# Side-chain replacements in a nanobody against a Chloroflexota nuclease domain

The binder covers a surface made of two short strands, the loop between them, and a neighboring helix. The target is a Phage-Barnase-EndoU-ColicinE5/D-RelE like nuclease 2 domain-containing protein from Chloroflexota, and the binder is a 122-residue nanobody, numbered sequentially. All structures and outcomes here are computed predictions, untested by experiment.

Target sequence: MVLNEGDGPRRFVDERGNEVRLSDERLRHILRRHPEMAFQAHRFAETLAEPDAIAPSRSRPAVRLYYRLYPDLRGRNRYVCIVVKQERGYSFILTAYLDRRIKEE

Starting binder: EVQVVESGGGLVQPGGSLRLSCAASGFTISFSKLFVGWYRQAPGNQHERVAIINTGGGAFYPDSVKGRFTISRDNAKNTGYLQMNSLKSEDTAVYYCATLDTYGIFNPEYYWGQGTQVTVSS

Structure prediction before any mutation:
């Protein structure tokens, strides 16, 4: 399924079972800035629930980056990266994109 | 049809132990691809998650039970477990097992049992 504007809020769970939400506004941001993500809708749930790595944001302490490798993707950008801001009660997706590597510190 | 059935509840004195079981059946996906969680609710309170175990075996607990409760799973038997040690009167509640399919396109799907009563009384 392709991620489309107007589908309403979506909910996922992370690897700890905590709720992660994607608002319509954030979905519009992702599709405009990272149009390749339109065809990766099924990978949001998988990357959050079963990440290969979770990295902290270098600049934002409440933000975490969830990575999962997809070897079947073409080109060099084979990681799905989902950027999540942690809040009380639930977290929310800020953005998502394909990346060539996990950003480790 | 999907079924989740808890067992092992009962009456126990403070400091005692109980082991709860969560038998799952009727899922179209393998049990090994589900999260298993234990929740509890006492009268007048909201539900509280007391343990969750993910597909990779990672287990997570709130501070209120950490060190006293242990969640585990036996994927060959489609069963989750909650070992509860050092029980306190505050642990008195109905305990529910939930299985969680995280791969739904729109929202995660929770499947709940009917609950099992745990009473800790001096």
């Amino acid at each position: 399924m392709v991620l489309n504007e107007g589908d309403g809020p979506r909910r996922f769970v992370d690897e700890r079972g905590n709720e992660v939400r994607l608002s319509d506004e954030r979905l519009r941001h992702i599709l405009r800035r990272h149009p390749e993500m339109a065809f990766q809708a099924h990978r949001f749930a998988e990357t959050l629930a079963e990440p290969d790595a979770i990295a902290p944001s270098r600049s934002r302490p409440a933000v975490r980056l969830y990575y999962r490798l997809y070897p079947d993707l073409r080109g060099r950008n084979r990681y799905v990266c989902i950027v999540v801001k942690q809040e009380r009660g639930y977290s929310f997706i800020l953005t998502a994109y394909l990346d060539r590597r996990i950003k480790e510190e | 049809e999907v079924q989740v059935v808890e067992s092992g509840g009962g009456l126990v004195q403070p400091g005692g132990s109980l082991r709860l079981s969560c038998a799952a059946s009727g899922f179209t996906i393998s049990f090994s691809k589900l999260f298993v969680g234990w929740y509890r609710q006492a009268p007048g309170n909201q539900h509280e998650r007391v343990a969750i175990i993910n597909t990779g075996g990672g287990a997570f607990y709130p501070d209120s039970v950490k060190g006293r409760f242990t969640i585990s799973r036996d994927n060959a038997k489609n069963t989750g477990y909650l070992q509860m040690n050092s029980l306190k009167s505050e642990d008195t509640a109905v305990y529910y097992c939930a299985t969680l399919d995280t791969y739904g396109i729109f929202n995660p799907e929770y499947y709940w049992g009917q609950g099992t009563q745990v009473t800790v009384s001096s």

Each candidate is built from, and compared with, the best design so far, called the parent sequence.

## CDR3 and the target strands

The first candidate changes binder Ile105 to Ala and Phe106 to Val. Ile105 rests against target Met1, while Phe106 grazes target Arg10 and Arg11. The pair is predicted to help binding and is carried forward. The Val106 backbone hydrogen-bonds to target Arg10, and binder Asn107 gains packing against target Arg11. Smaller side chains may let CDR3 settle closer, although neither replacement is tested alone.

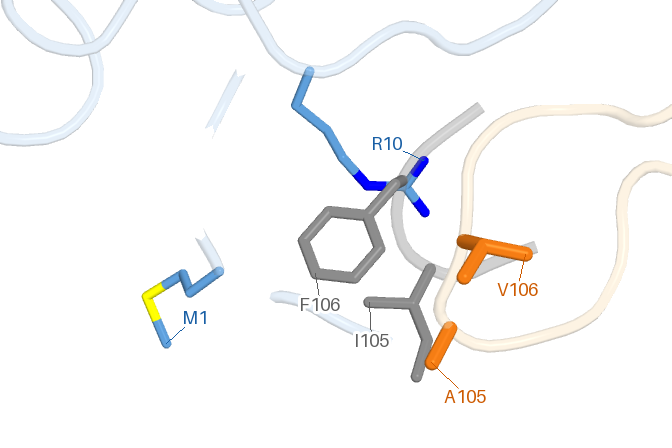
Ile105 to Ala and Phe106 to Val near target Met1 and Arg10, with old side chains gray, new ones orange and target residues blue. Only one of the repeated predictions is pictured each time, with dashes for its possible hydrogen bonds; the text goes by what most predictions agree on, which may be fewer bonds.

Phe35 to Tyr, in CDR1, is combined with Pro108 to Leu, in CDR3. Phe35 lies against target Glu15, Gly17 and Ala49, and Pro108 against target Arg11, Phe12 and Val13. Once both are introduced, the nanobody becomes a far weaker binder in the model. No reliable placement emerges, so crowding by either larger side chain is only a possible cause.

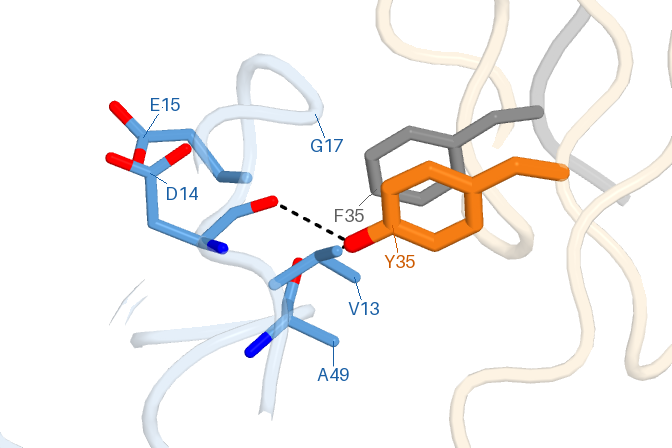
Phe35 to Tyr near target Glu15, Gly17 and Ala49.

Asn107 to Ile replaces a CDR3 residue that packs against target Arg11 and hydrogen-bonds to its backbone. The replacement gives a compromised predicted affinity. Ile107 only brushes Arg11, although binder Val106 gains a backbone-to-backbone hydrogen bond with it. A β-branched side chain may suit this loop conformation poorly.

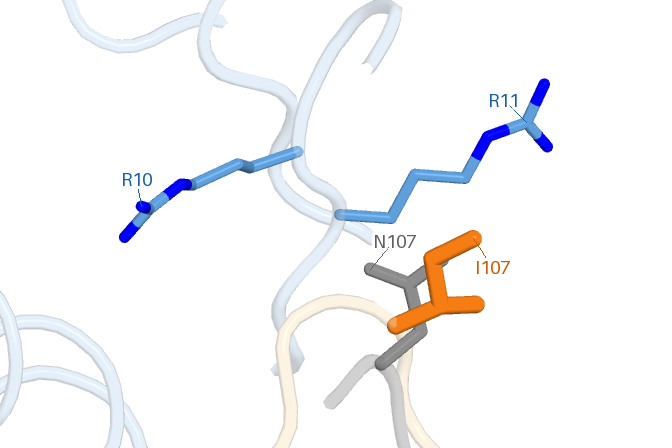
Asn107 to Ile near target Arg10 and Arg11.

## The target loop and neighboring helix

Ile52 to Thr and Phe60 to Ser both alter CDR2. Ile52 lightly contacts target Arg16 and Gly17, and Phe60 covers target Glu15 and Arg16. Judged against the parent sequence, the pair confers greatly diminished predicted binding. The complex cannot be modelled with confidence, perhaps because the small polar residues offer the target loop too little nonpolar surface.

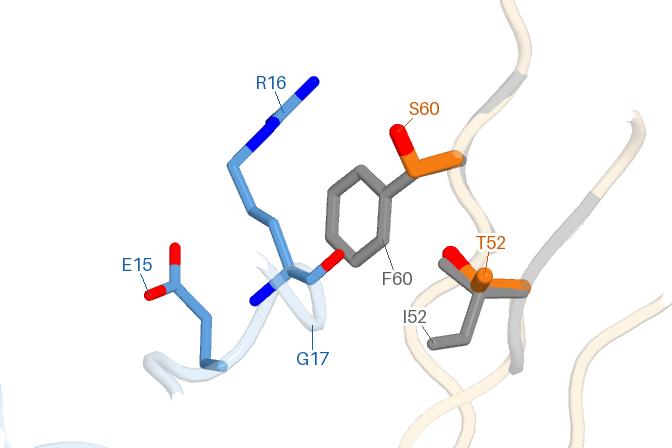
Ile52 to Thr and Phe60 to Ser, overlaid on the parent pose, near target Glu15, Arg16 and Gly17.

Consider next Thr102 to Pro with Tyr103 to Lys, in CDR3. Thr102 sits against target Val13 and Ala49, and Tyr103 hydrogen-bonds to target Glu50. The combination helps computed binding, and both replacements enter the parent sequence. Pro102 keeps the Ala49 contact, while Lys103 lies along target Ala45 and Glu46 and forms salt bridges with Glu46 and Glu50. Charge pairing at the acidic end of the helix and stiffening by proline could each contribute.

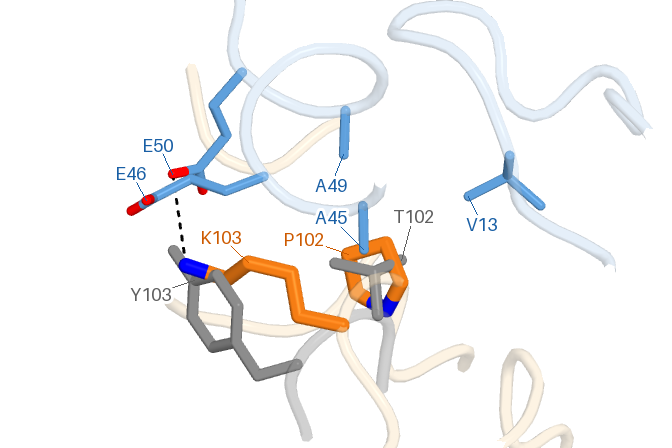
Thr102 to Pro and Tyr103 to Lys near target Val13, Ala45, Glu46, Ala49 and Glu50.

Phe60 to Gln exchanges the CDR2 ring over target Glu15 and Arg16 for an amide. With this replacement, the nanobody is expected to bind far more weakly. Gln60 still packs against Arg16 but no longer against Glu15. A broad ring probably covers the aliphatic portions of these charged residues better than a flexible polar chain does.

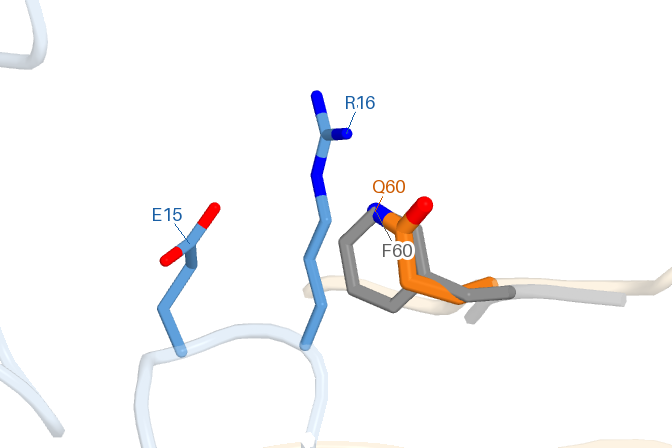
Phe60 to Gln near target Glu15 and Arg16.

Ile52 to Gln accompanies Pro108 to Asn. In the current parent sequence, Ile52 leans on target Arg16, and Pro108 on target Arg11, Phe12 and Val13. Introduced together, they give a severely compromised modelled affinity. No dependable pose is obtained. Loss of nonpolar packing is a plausible cause, but it cannot be assigned to either site.

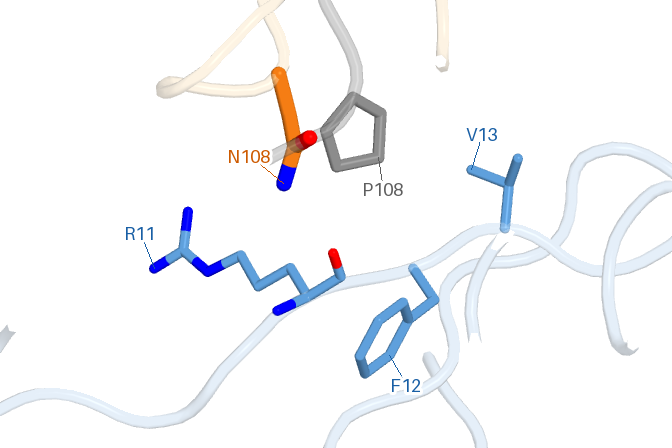
Pro108 to Asn, overlaid on the parent pose, near target Arg11, Phe12 and Val13.

Another candidate carries Lys103 to Arg and Pro108 to Glu. Lys103 engages target Ala45, Glu46 and Glu50, while Pro108 spans target Arg11 to Val13. Relative to the parent sequence, predicted binding is sharply diminished. Arg103 skims Ala45 without forming salt bridges, and Glu108 makes no consistent contact. Both the helix and strand contacts therefore suffer, and either replacement could be responsible.

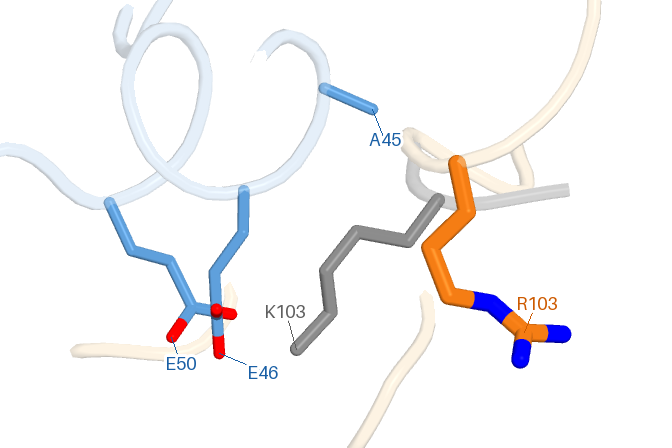
Lys103 to Arg near target Ala45, Glu46 and Glu50.

Take now Pro102 to Lys with Tyr110 to Arg, both in CDR3. Pro102 rests on target Ala49, and Tyr110 scarcely reaches target Val13. The pair is predicted to hurt binding greatly. The pose shifts: Lys102 forms a backbone hydrogen bond with target Val13, packs along the helix and pairs with target Glu50. Arg110 grazes target Glu5, and binder Phe35 gains contact with Val13. Binder Lys103, however, loses both salt bridges and its packing against target Glu46, suggesting that the adjacent lysines compete for one acidic patch.

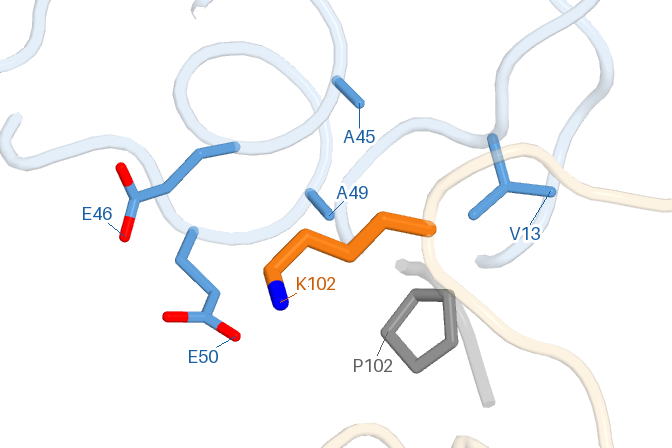
Pro102 to Lys near target Val13, Ala45, Glu46, Ala49 and Glu50.

Phe35 to Asp is paired with Ile52 to Val. Phe35 contacts target Glu15, Gly17 and Ala49, and Ile52 contacts target Arg16. Once these are in place, the nanobody becomes a much weaker predicted binder. Its position on the target is unresolved. Losing the ring and placing a carboxylate near Glu15 may both be costly, although the shorter Val52 could also contribute.

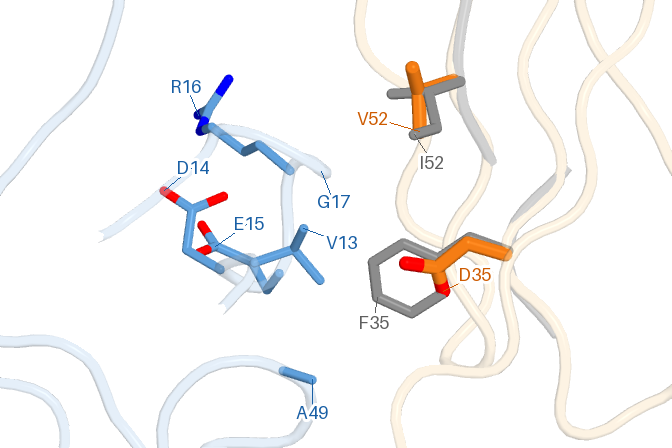
Phe35 to Asp and Ile52 to Val, overlaid on the parent pose, near target Glu15, Arg16, Gly17 and Ala49.

## Along the target from Pro9 to Gly17

Val106 to Leu lengthens a CDR3 side chain that now has only marginal contact with target Arg10 and Arg11. Introduced into the binder, it gives an essentially conserved predicted affinity, and the parent sequence keeps valine. Leu106 just reaches Arg11, consistent with a peripheral site that accepts either aliphatic residue.

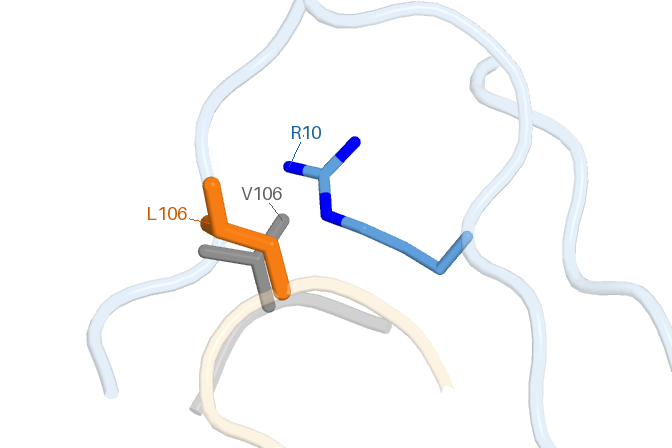
Val106 to Leu near target Arg10.

Asn107 to Gly removes the side chain that lies against target Arg11 and hydrogen-bonds to its backbone. Judged against the parent sequence, it confers improved computed binding and is retained. Gly107 has only glancing contact with target Pro9 and Arg11, so contacts do not explain the gain. Glycine may ease a backbone conformation that asparagine tolerates and isoleucine resists.

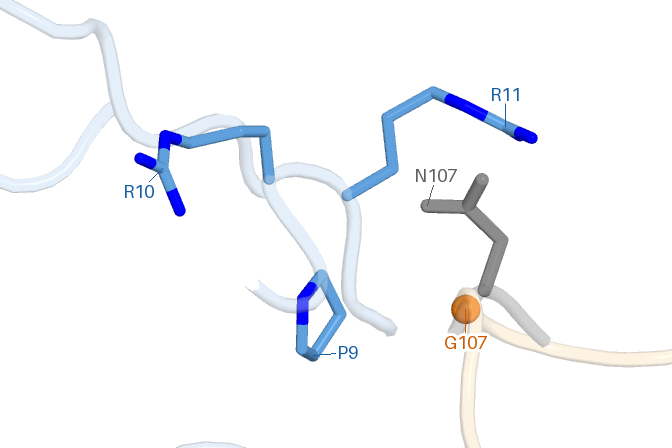
Asn107 to Gly near target Pro9, Arg10 and Arg11.

Consider Ile52 to Gln alone, at a CDR2 position that now grazes target Arg16 and Gly17. The replacement hurts predicted binding. Gln52 makes the same faint contacts, leaving the decline unexplained at the interface. Isoleucine may instead support the packing of CDR2 itself.

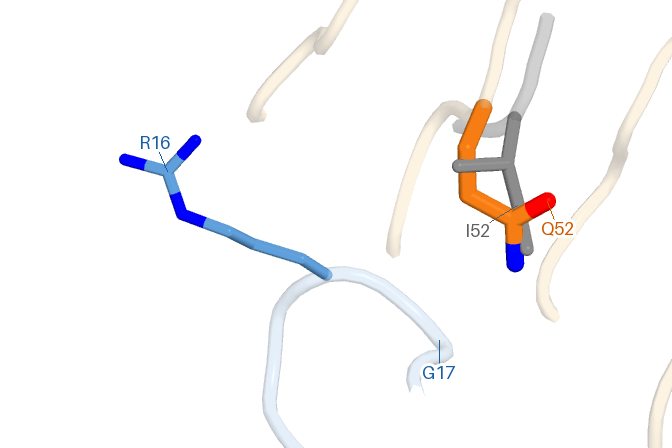
Ile52 to Gln near target Arg16 and Gly17.

Pro108 to Trp alters the CDR3 residue seated on target Arg11, Phe12 and Val13. Once tryptophan is introduced, modelled binding becomes far weaker. Trp108 leaves that patch and merely brushes target Gly17, while binder Lys103 loses its packing against target Ala45. The indole probably cannot fit where the compact proline ring sits.

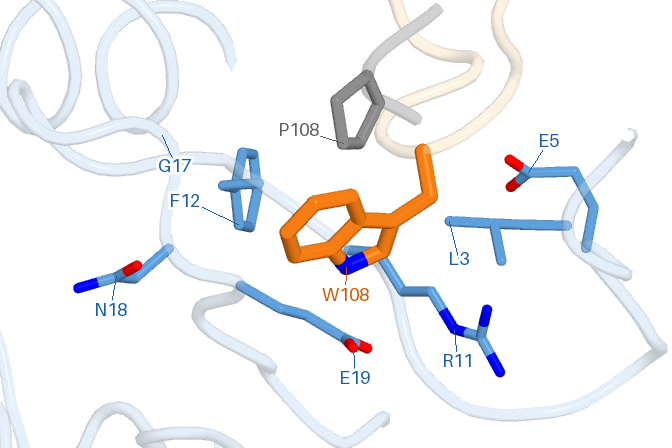
Pro108 to Trp near target Arg11, Phe12 and Gly17.

Phe35 to Thr replaces the CDR1 ring that meets target Glu15, Gly17 and Ala49. On its own, it gives a severely compromised predicted affinity. No trustworthy bound arrangement is found. Threonine is probably too short to span the target loop and helix as phenylalanine does.

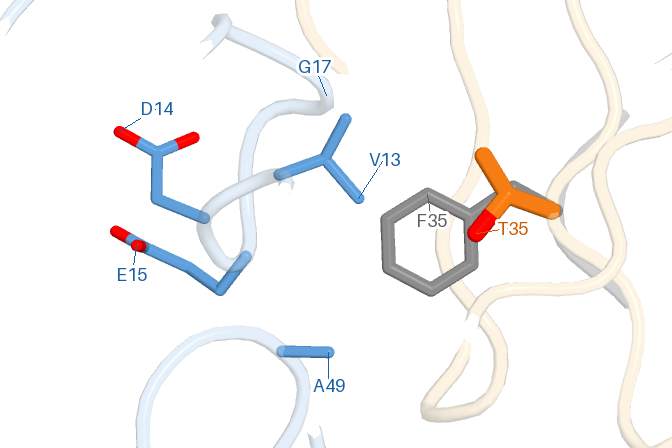
Phe35 to Thr, overlaid on the parent pose, near target Glu15, Gly17 and Ala49.

Gly107 to Tyr is combined with Pro108 to Leu. Gly107 skims target Pro9 and Arg11, and Pro108 covers target Arg11, Phe12 and Val13. Compared with the parent sequence, the pair confers greatly diminished predicted binding. Tyr107 packs against target Asn4 and Leu108 keeps the proline's partners, so contacts do not account for the loss. The glycine and proline may set a loop shape that the new pair adopts less readily.

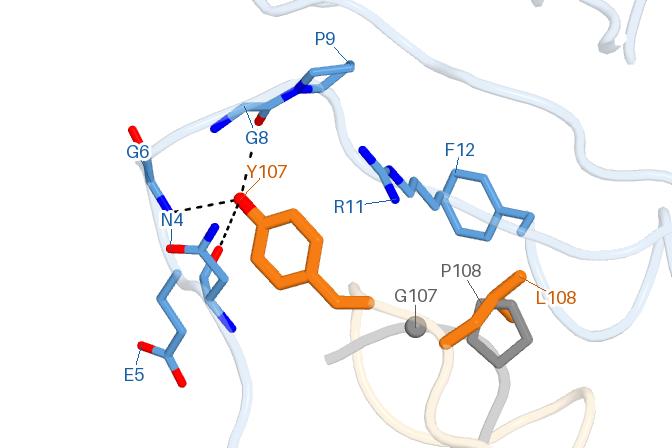
Gly107 to Tyr and Pro108 to Leu near target Asn4, Pro9, Arg11 and Phe12.

## The whole interface

The best design carries Thr102 to Pro, Tyr103 to Lys, Ile105 to Ala, Phe106 to Val and Asn107 to Gly, all in CDR3. It is predicted to bind far better than the starting binder, with a confidently modelled interface.

Final binder: EVQVVESGGGLVQPGGSLRLSCAASGFTISFSKLFVGWYRQAPGNQHERVAIINTGGGAFYPDSVKGRFTISRDNAKNTGYLQMNSLKSEDTAVYYCATLDPKGAVGPEYYWGQGTQVTVSS

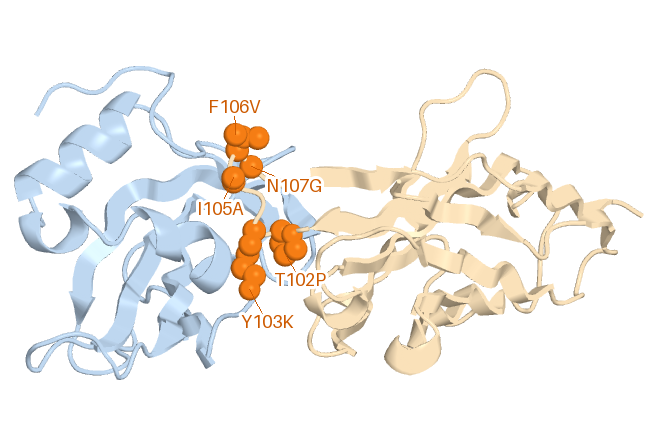
The final complex, with the target pale blue, the binder pale orange and side chains that differ from the start as orange spheres.

The predictions favor three nonpolar anchors on the binder: Phe35 between the target loop and helix, Phe60 over target Glu15 and Arg16, and Pro108 on target Arg11 to Val13. At the helix, they favor Pro102 against target Ala49 together with Lys103 bridging target Glu46 and Glu50. They also prefer isoleucine at binder position 52, modest aliphatic residues at 105 and 106, and glycine at 107, even at the cost of a hydrogen bond.

Binder Arg49 and Asn54 hydrogen-bond to the target loop's backbone, Arg49 also to target Asn18, and Thr55 to target Glu50, while binder Leu100 rests on target Val13. These positions are never varied, so their preferences are unknown.

The models disfavor trading either anchoring phenylalanine for a polar residue, and placing a bulky side chain at 108, isoleucine at 107 or glutamine at 52. Every candidate lacking Phe35 or Pro108 has far weaker predicted binding, as does the one that adds positive charge at both 102 and 110.